The target was an acyl carrier protein from Ruminococcus, or possibly one domain of it, and the binder was a nanobody (VHH) of 123 residues.

Target sequence: MEKKLIDEKLRKILKDNTLMALCDENVKESSDLVEDLGLDSLTLVSFISDVEDELDIEFELDELSTDIIGKYGSLLELAENKINNKE

Starting nanobody sequence: QVQLQESGGGLVQAGGSLRLSCTASGRTSSIYAMGWFRQAPGKDREFVAAIVLFIDWRDNAGSVKGRFTISRDNAKNTVYLQMNSLKPEDTAVYYCAAFVSSRSGRGGRLAYWGQGTQVTVSS

Structure prediction before any mutation:
């Protein structure tokens, strides 16, 4: 799956999980999912679960670090890696 | 499946404290967050507090901020709700919840709930 398509899917899922009215300009590679994009504790978990469903992947708990949650681009890379390394 | 066992509820005077606990068993490796909700008579169930296990993030509803603290023990399967400066408005059944990873094509349950424990705060 192309990185651009993954990015589009994640952005849609993000908009569906936050109370903020996000547009594409608001979601940057450096964006913190909580501090910048308006996820709270439960909507963060919902977002991660929705990503897993949409991409047919499963994150390990130790993969979901503060570095990943604090930077949208890092999450996108993690998701891409999980898709490309599916067994 | 995840099973949740709550304890620690009871009757307490206003200004007092209680500590609730919740222990998860079963497929606990799939749990992304645990939390507490409450339901007062005649009201909808409301969020109280949660901890996101993968980043150890503790989150509280505004109505209990500064009074309630969510934590977990070193075993990672038990969470606690320390309730201080209790008010009659805190009277409710408190439910533990566990929020789990989802899997494509399975349509599984995203949350598991305990049976609830009654907290009653008298004036």
């Amino acid at each position: 799956m192309e990185k651009k398509l993954i990015d589009e899917k994640l952005r849609k899922i993000l908009k569906d999980n936050t109370l903020m009215a996000l547009c594409d300009e608001n979601v940057k590679e450096s964006s913190d999912l909580v501090e910048d994009l308006g996820l709270d504790s439960l909507t963060l978990v919902s977002f991660i679960s929705d990503v897993e469903d949409e991409l047919d992947i499963e994150f390990e708990l130790d993969e979901l670090s503060t570095d990943i949650i604090g930077k949208y681009g890092s999450l996108l890379e993690l998701a891409e890696n999980k898709i490309n390394n599916k067994e | 499946q995840v099973q949740l066992q709550e304890s620690g509820g009871g009757l307490v005077q206003a200004g007092g404290s209680l500590r609730l606990s919740c222990t998860a068993s079963g497929r606990t490796s799939s749990i992304y967050a645990m939390g507490w909700f409450r339901q007062a008579p005649g009201k909808d169930r409301e969020f109280v507090a949660a901890i996101v296990l993968f980043i150890d993030w503790r989150d509280n509803a505004g109505s209990v901020k500064g009074r309630f603290t969510i934590s977990r023990d070193n075993a990672k399967n038990t969470v606690y709700l320390q309730m201080n400066s209790l008010k009659p408005e805190d009277t409710a059944v408190y439910y533990c919840a566990a929020f789990v990873s989802s899997r494509s094509g399975r349509g599984g349950r995203l949350a598991y709930w305990g049976q609830g424990t009654q907290v009653t705060v008298s004036s």

The site centred on a helical stretch of the target from S41 to D53, together with neighbouring loops and the helical residues L61, T66 and I69. It combined hydrophobic side chains, including L42, L44, V45 and I48, with serines and acidic groups such as D40, D50, E52 and E58. Residues are numbered sequentially along each chain, not by an antibody convention. All structures and binding effects described here were computed, and none was measured.

## Step 1: Y32→N

When Y32→N was introduced into CDR1, the predicted verdict for binding was impairment. The tyrosine had lain against the target's V45, I48, E52, L61 and L64, with hydrogen bonds to E52 and the backbone of F59. The variant could not be placed with confidence, probably because asparagine is too short and polar to cover that surface and reach the same partners.

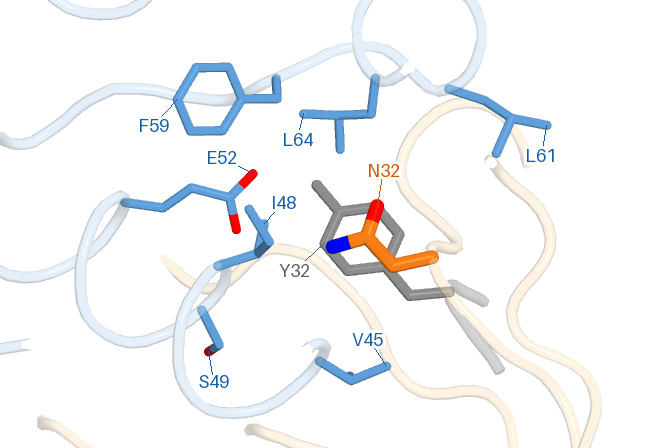
Y32→N, with the old side chain in gray, the new one in orange, and target residues including V45, I48, E52 and F59 in blue. Dashes in these pictures mark polar contacts in a single prediction; a bond that most other predictions lack is treated as absent in the text.

## Step 2: F54→Y

In the model, F54→Y greatly destabilized the complex. This CDR2 phenylalanine had nestled among the target's L44, L61, L64 and I69, and no reliable binding mode emerged for tyrosine. The two differ only by a hydroxyl, which presumably found neither room nor a polar partner in so hydrophobic a pocket.

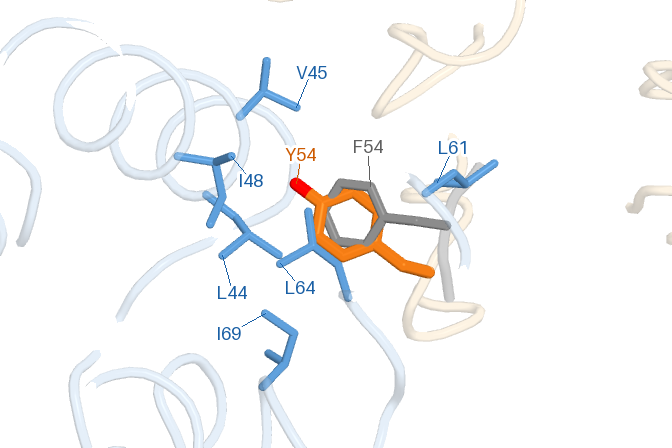
F54→Y with target residues L44, L61, L64 and I69.

## Step 3: I31→L

I31→L was a probable wash for predicted binding. Both side chains only grazed the target's L61, so this CDR1 position seemed too peripheral for a change in branching to matter. The starting sequence remained the best design so far.

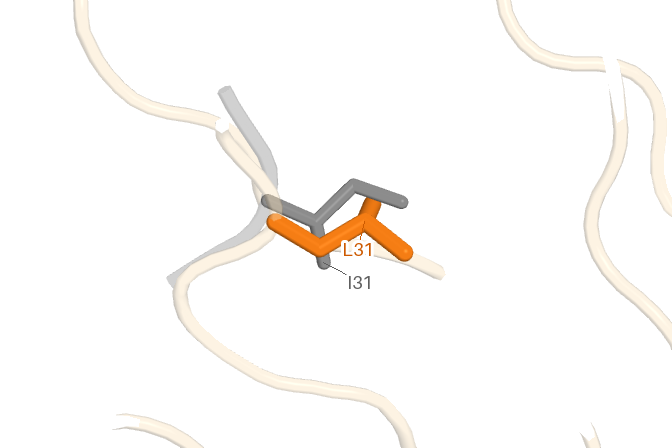
I31→L, with no target residue near enough to be drawn.

## Step 4: S102→R

With S102→R, computed binding stayed roughly level. In CDR3, the serine had touched the target's S49 and hydrogen-bonded to D53 and, through its backbone, to E52. Arginine instead formed a salt bridge with D50 and a backbone hydrogen bond to S49, while the binder's S101 gained a bond to E52. One set of polar contacts had apparently been traded for another of similar worth, and serine was retained.

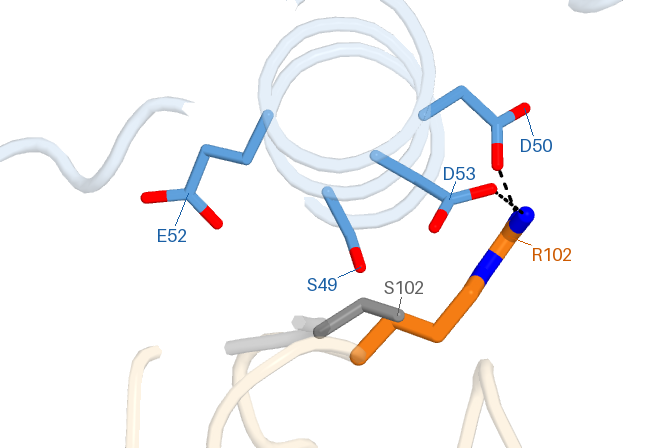
S102→R with target residues S49, D50, E52 and D53.

## Step 5: V52→I

Introducing V52→I brought a large predicted impairment. The CDR2 valine had rested on the target's S41 and V45, whereas the isoleucine variant had no dependable placement. Since the replacement added just one carbon, the likely explanation was a lack of space against the helix.

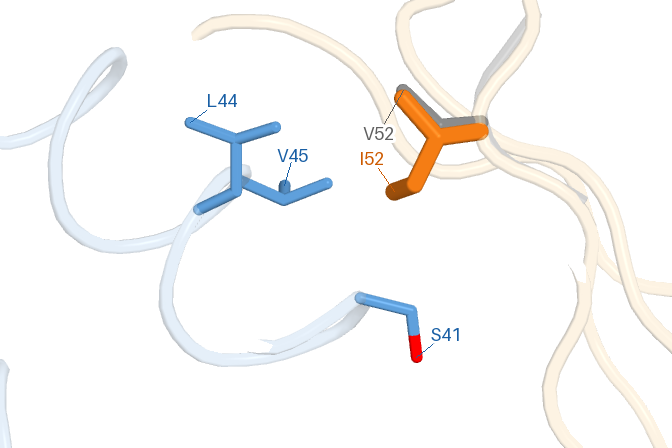
V52→I with target residues S41, L44 and V45.

## Step 6: I55→V

The computed outcome of I55→V was a much less stable complex. Isoleucine at this CDR2 position had contacted the target's T66 and I69, and with valine the docking became uncertain. The shorter side chain may have failed to reach them, although those contacts alone hardly explained so large an effect.

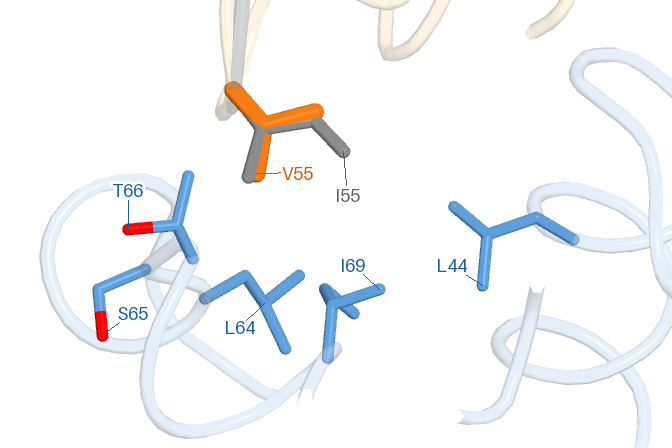
I55→V with target residues L44, T66 and I69.

## Step 7: S101→Y

For S101→Y, the prediction pointed to a severe impairment. The CDR3 serine had only brushed the target's S49, E52 and E58, yet no credible complex was obtained with tyrosine. Light contact need not mean spare room, and the ring may have crowded the interface or disturbed the loop.

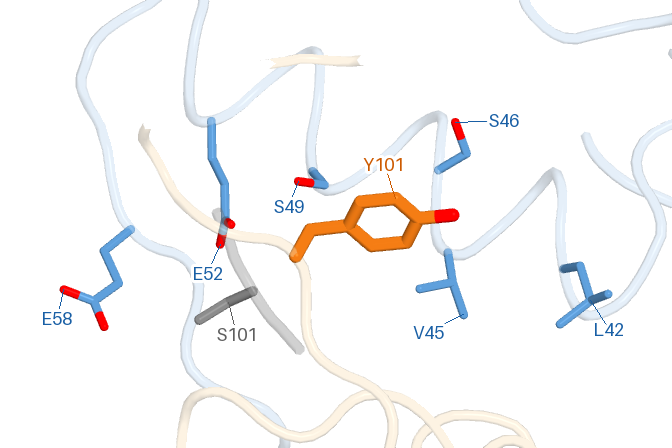
S101→Y with target residues including S49, E52 and E58.

## Step 8: S102→D

Predicted binding went down with S102→D. Serine had hydrogen-bonded to the target's E52 and D53, but the aspartate variant lacked a convincing orientation. As neutral serine and positive arginine had fared alike here, the probable cause was repulsion between the new negative charge and the target's acidic side chains.

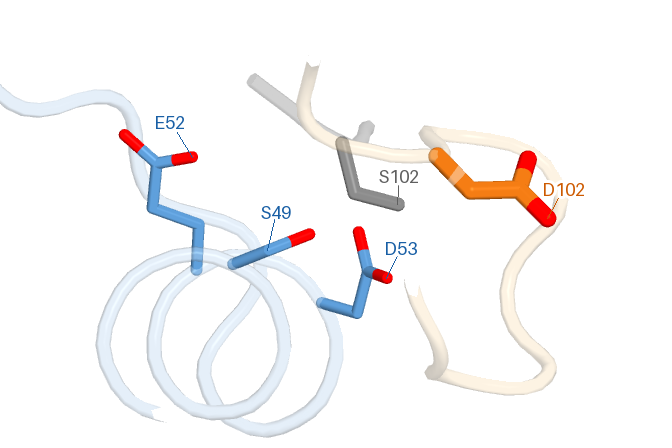
S102→D with target residues S49, E52 and D53.

## Step 9: S104→A

When S104→A was introduced, the predicted verdict was essentially no change. Neither residue made a lasting contact with the target, suggesting that this CDR3 hydroxyl contributed little in the starting design. The replacement was not carried forward.

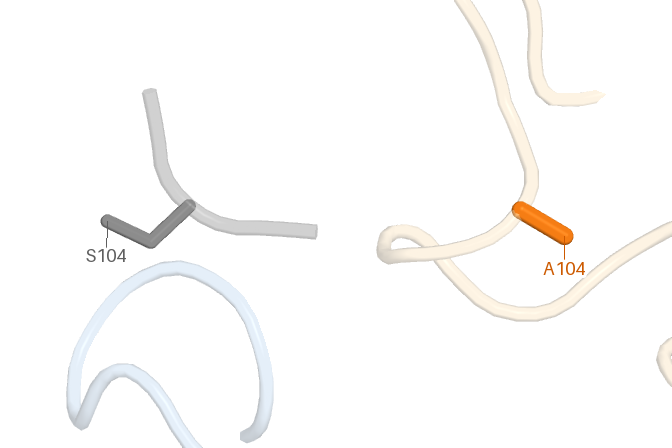
S104→A, with the old binder superimposed on the new pose and no target residue close enough to show.

## Step 10: F99→V

F99→V strongly destabilized the modelled complex. The CDR3 phenylalanine had leaned on the target's L42, as had the binder's framework residue F47. With valine, the position of the nanobody was unresolved, plausibly because a small side chain left part of this hydrophobic surface uncovered.

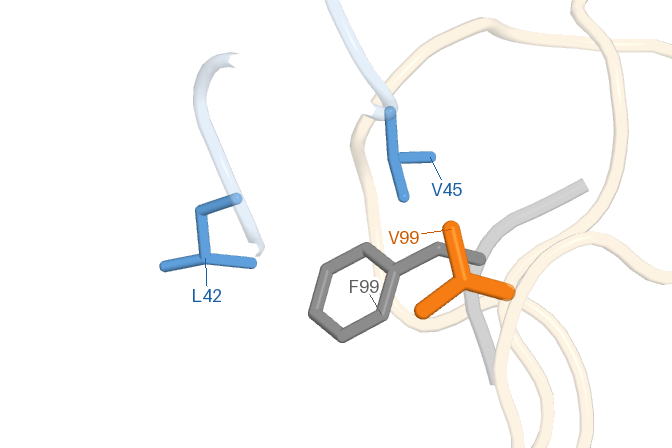
F99→V with target residues L42 and V45.

## Step 11: D59→S

D59→S was computed to be a major impairment. The CDR2 aspartate had sat against the target's S41 and hydrogen-bonded to it, and the serine variant yielded no trustworthy arrangement. Serine can also form hydrogen bonds, but it probably lacked the reach and acceptor strength of the carboxylate.

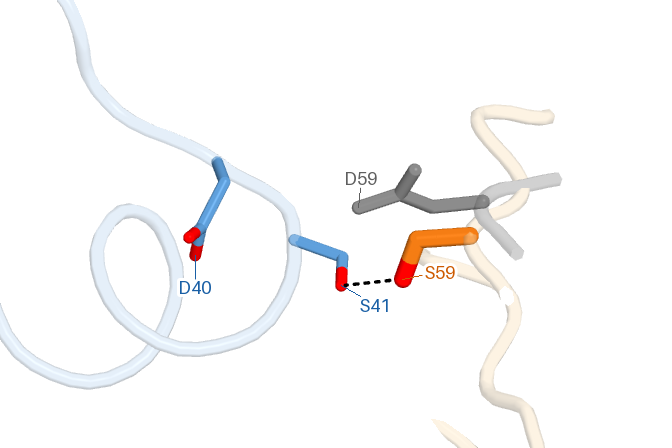
D59→S with target residues D40 and S41.

## Step 12: A33→L

With A33→L, predicted binding rose sharply. Alanine at this CDR1 position had scarcely reached the target's V45, whereas leucine packed against S41, L42 and V45. It appeared to fill a vacant space over the helix, burying hydrophobic surface on both partners. This variant became the best design so far and the basis for the next step.

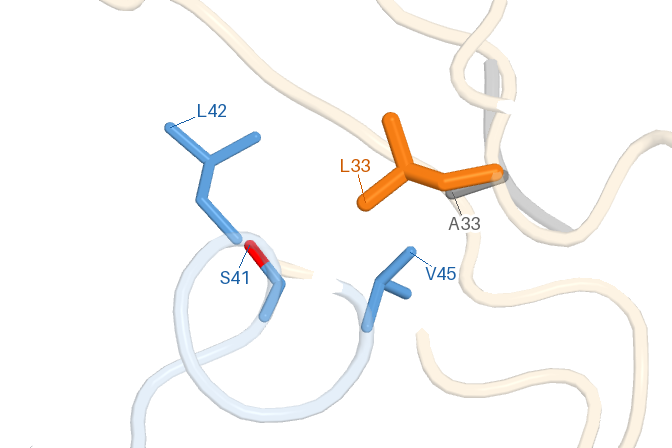
A33→L with target residues S41, L42 and V45.

## Step 13: W57→L

Adding W57→L in CDR2 was predicted to improve binding. Leucine kept the tryptophan's contacts with the target's V34, D40 and S41 but lost the one with L44, which the binder's I55 picked up. The binder's S101 gained a hydrogen bond to E58, while its D59 came close to the like-charged D40. In addition, the binder's V52 lost contact with V45, and its F99 with L42.

These mixed changes did not clearly explain the gain, though a smaller side chain may have let the nanobody settle more comfortably. The best design so far now carried A33→L + W57→L.

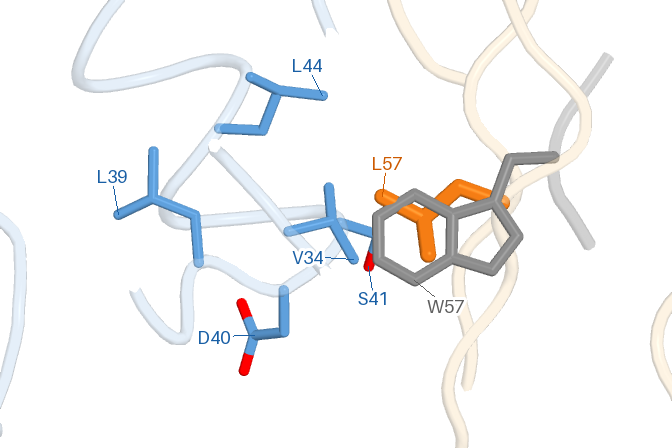
W57→L with target residues V34, D40, S41 and L44.

## Step 14: D59→N

D59→N destabilized the predicted complex. Aspartate had hydrogen-bonded to both the side chain and the backbone of the target's S41, despite lying near the negative D40. Asparagine kept both bonds and touched D40 without that repulsion, and the binder's R109 gained a bond to the target's S46.

The contacts therefore did not account for the loss. One possibility, consistent with the serine result, was that a charged carboxylate held S41 more firmly than a neutral group could. Aspartate was kept.

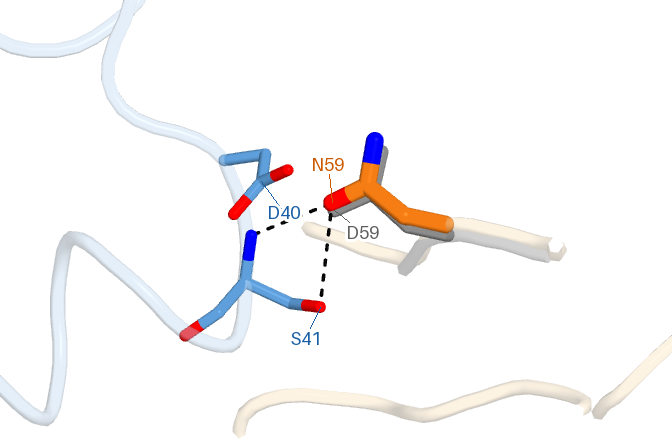
D59→N with target residues D40 and S41.

## Step 15: L33→F

For L33→F, the model indicated an impairment. Phenylalanine met the same target residues as leucine, namely S41, L42 and V45. Around it, the binder's V52 and F99 gained contact with V45 while F54 lost it. The space that alanine had seemingly underfilled may have been too tight for a rigid ring, and leucine stayed in place.

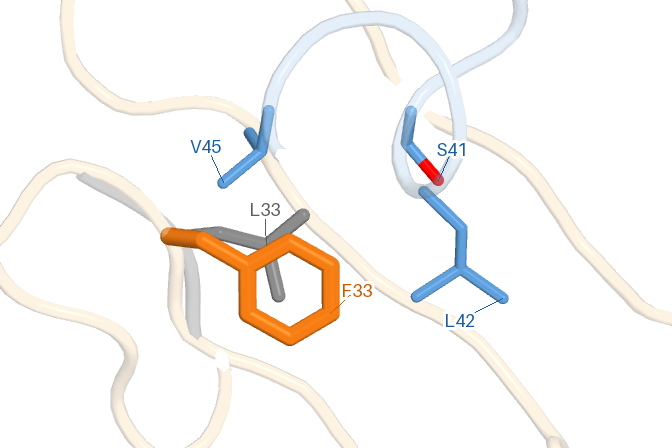
L33→F with target residues S41, L42 and V45.

## Step 16: D59→Y

Computed binding fell steeply with D59→Y. In place of aspartate's hydrogen bonds to the target's S41, there was no well-defined interface to examine. Tyrosine was probably too bulky and, like serine and asparagine, lacked the carboxylate that seemed to suit this position.

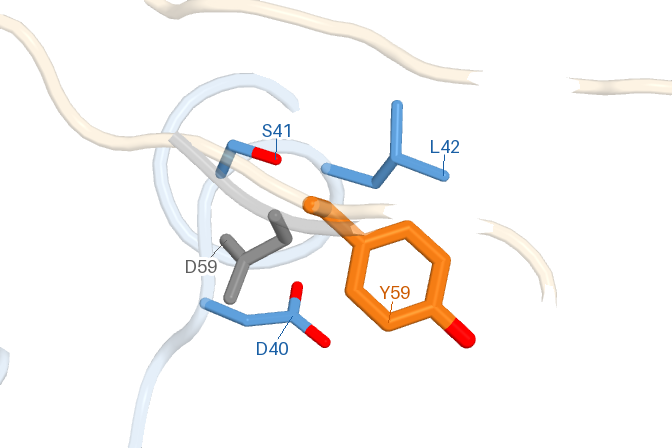
D59→Y with target residues D40, S41 and L42.

## Step 17: F99→W

When F99→W was introduced, the predicted verdict was improvement. In the best design so far, this phenylalanine no longer had a steady contact with the target. Tryptophan spread across L42, V45 and S46 and hydrogen-bonded to S49, while the binder's L57 gained contact with L44.

The larger ring apparently spanned the gap to the helix, and its NH offered a donor that phenylalanine lacks. Together with the earlier valine result, this suggested a preference for a large aromatic side chain. The replacement was kept.

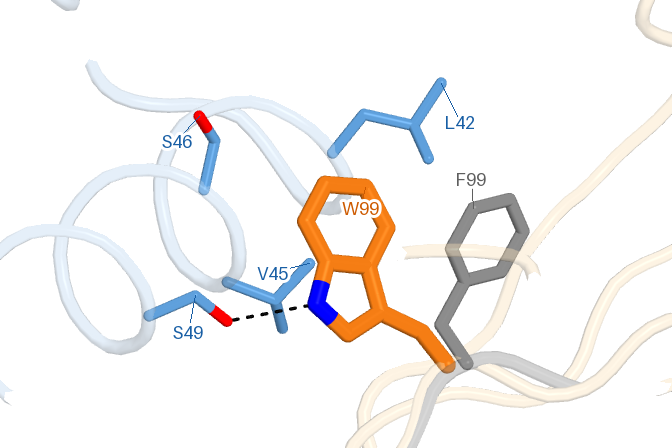
F99→W with target residues L42, V45, S46 and S49.

## The resulting design and the preferences of the site

The best design overall combined A33→L + W57→L + F99→W. Its predicted binding was far better than that of the starting nanobody, and its interface was modelled with confidence.

Final nanobody sequence: QVQLQESGGGLVQAGGSLRLSCTASGRTSSIYLMGWFRQAPGKDREFVAAIVLFIDLRDNAGSVKGRFTISRDNAKNTVYLQMNSLKPEDTAVYYCAAWVSSRSGRGGRLAYWGQGTQVTVSS

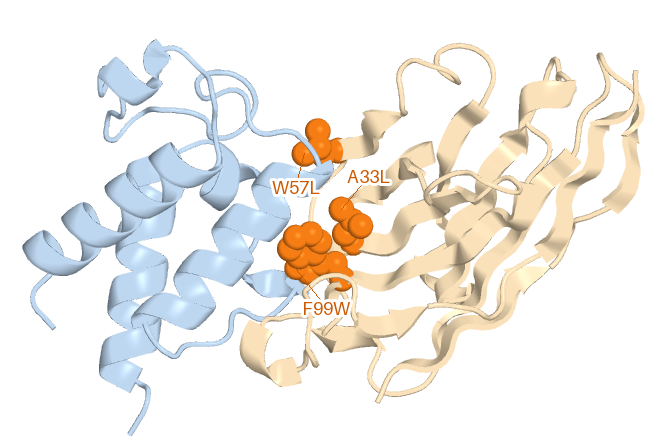
The whole final complex, with the target in pale blue, the binder in pale orange, and side chains that differ from the start as orange spheres.

The predictions favored closely fitted hydrophobic cover for the target's helix and the pocket beside it. On the binder, this meant Y32 over V45 and I48 with its hydrogen bonds to E52 and F59, a plain phenylalanine at 54 among L44, L61, L64 and I69, and isoleucine at 55 beside I69. The preferred size differed by position: valine at 52, leucine at 33 and 57, and tryptophan at 99.

Among polar contacts, the predictions favored aspartate at binder position 59 for the target's S41, even with D40 nearby. Small polar or basic CDR3 residues faced the acidic edge, where S101 and S104 bonded to E58, S102 to E52 and D53, and R103 and R109 formed salt bridges with D56 and D50, respectively. The two arginines were never varied, and adding another at 102 brought no predicted gain. Binder positions 31 and 104 tolerated the conservative replacements tried in the starting design.

The changes to avoid, according to the predictions, were a hydroxyl on the ring at binder position 54, a negative charge at 102, and loss of the carboxylate at 59. Shorter side chains at 32, 55 and 99 were also disfavored, as was bulk beyond leucine at 33, valine at 52 or serine at 101.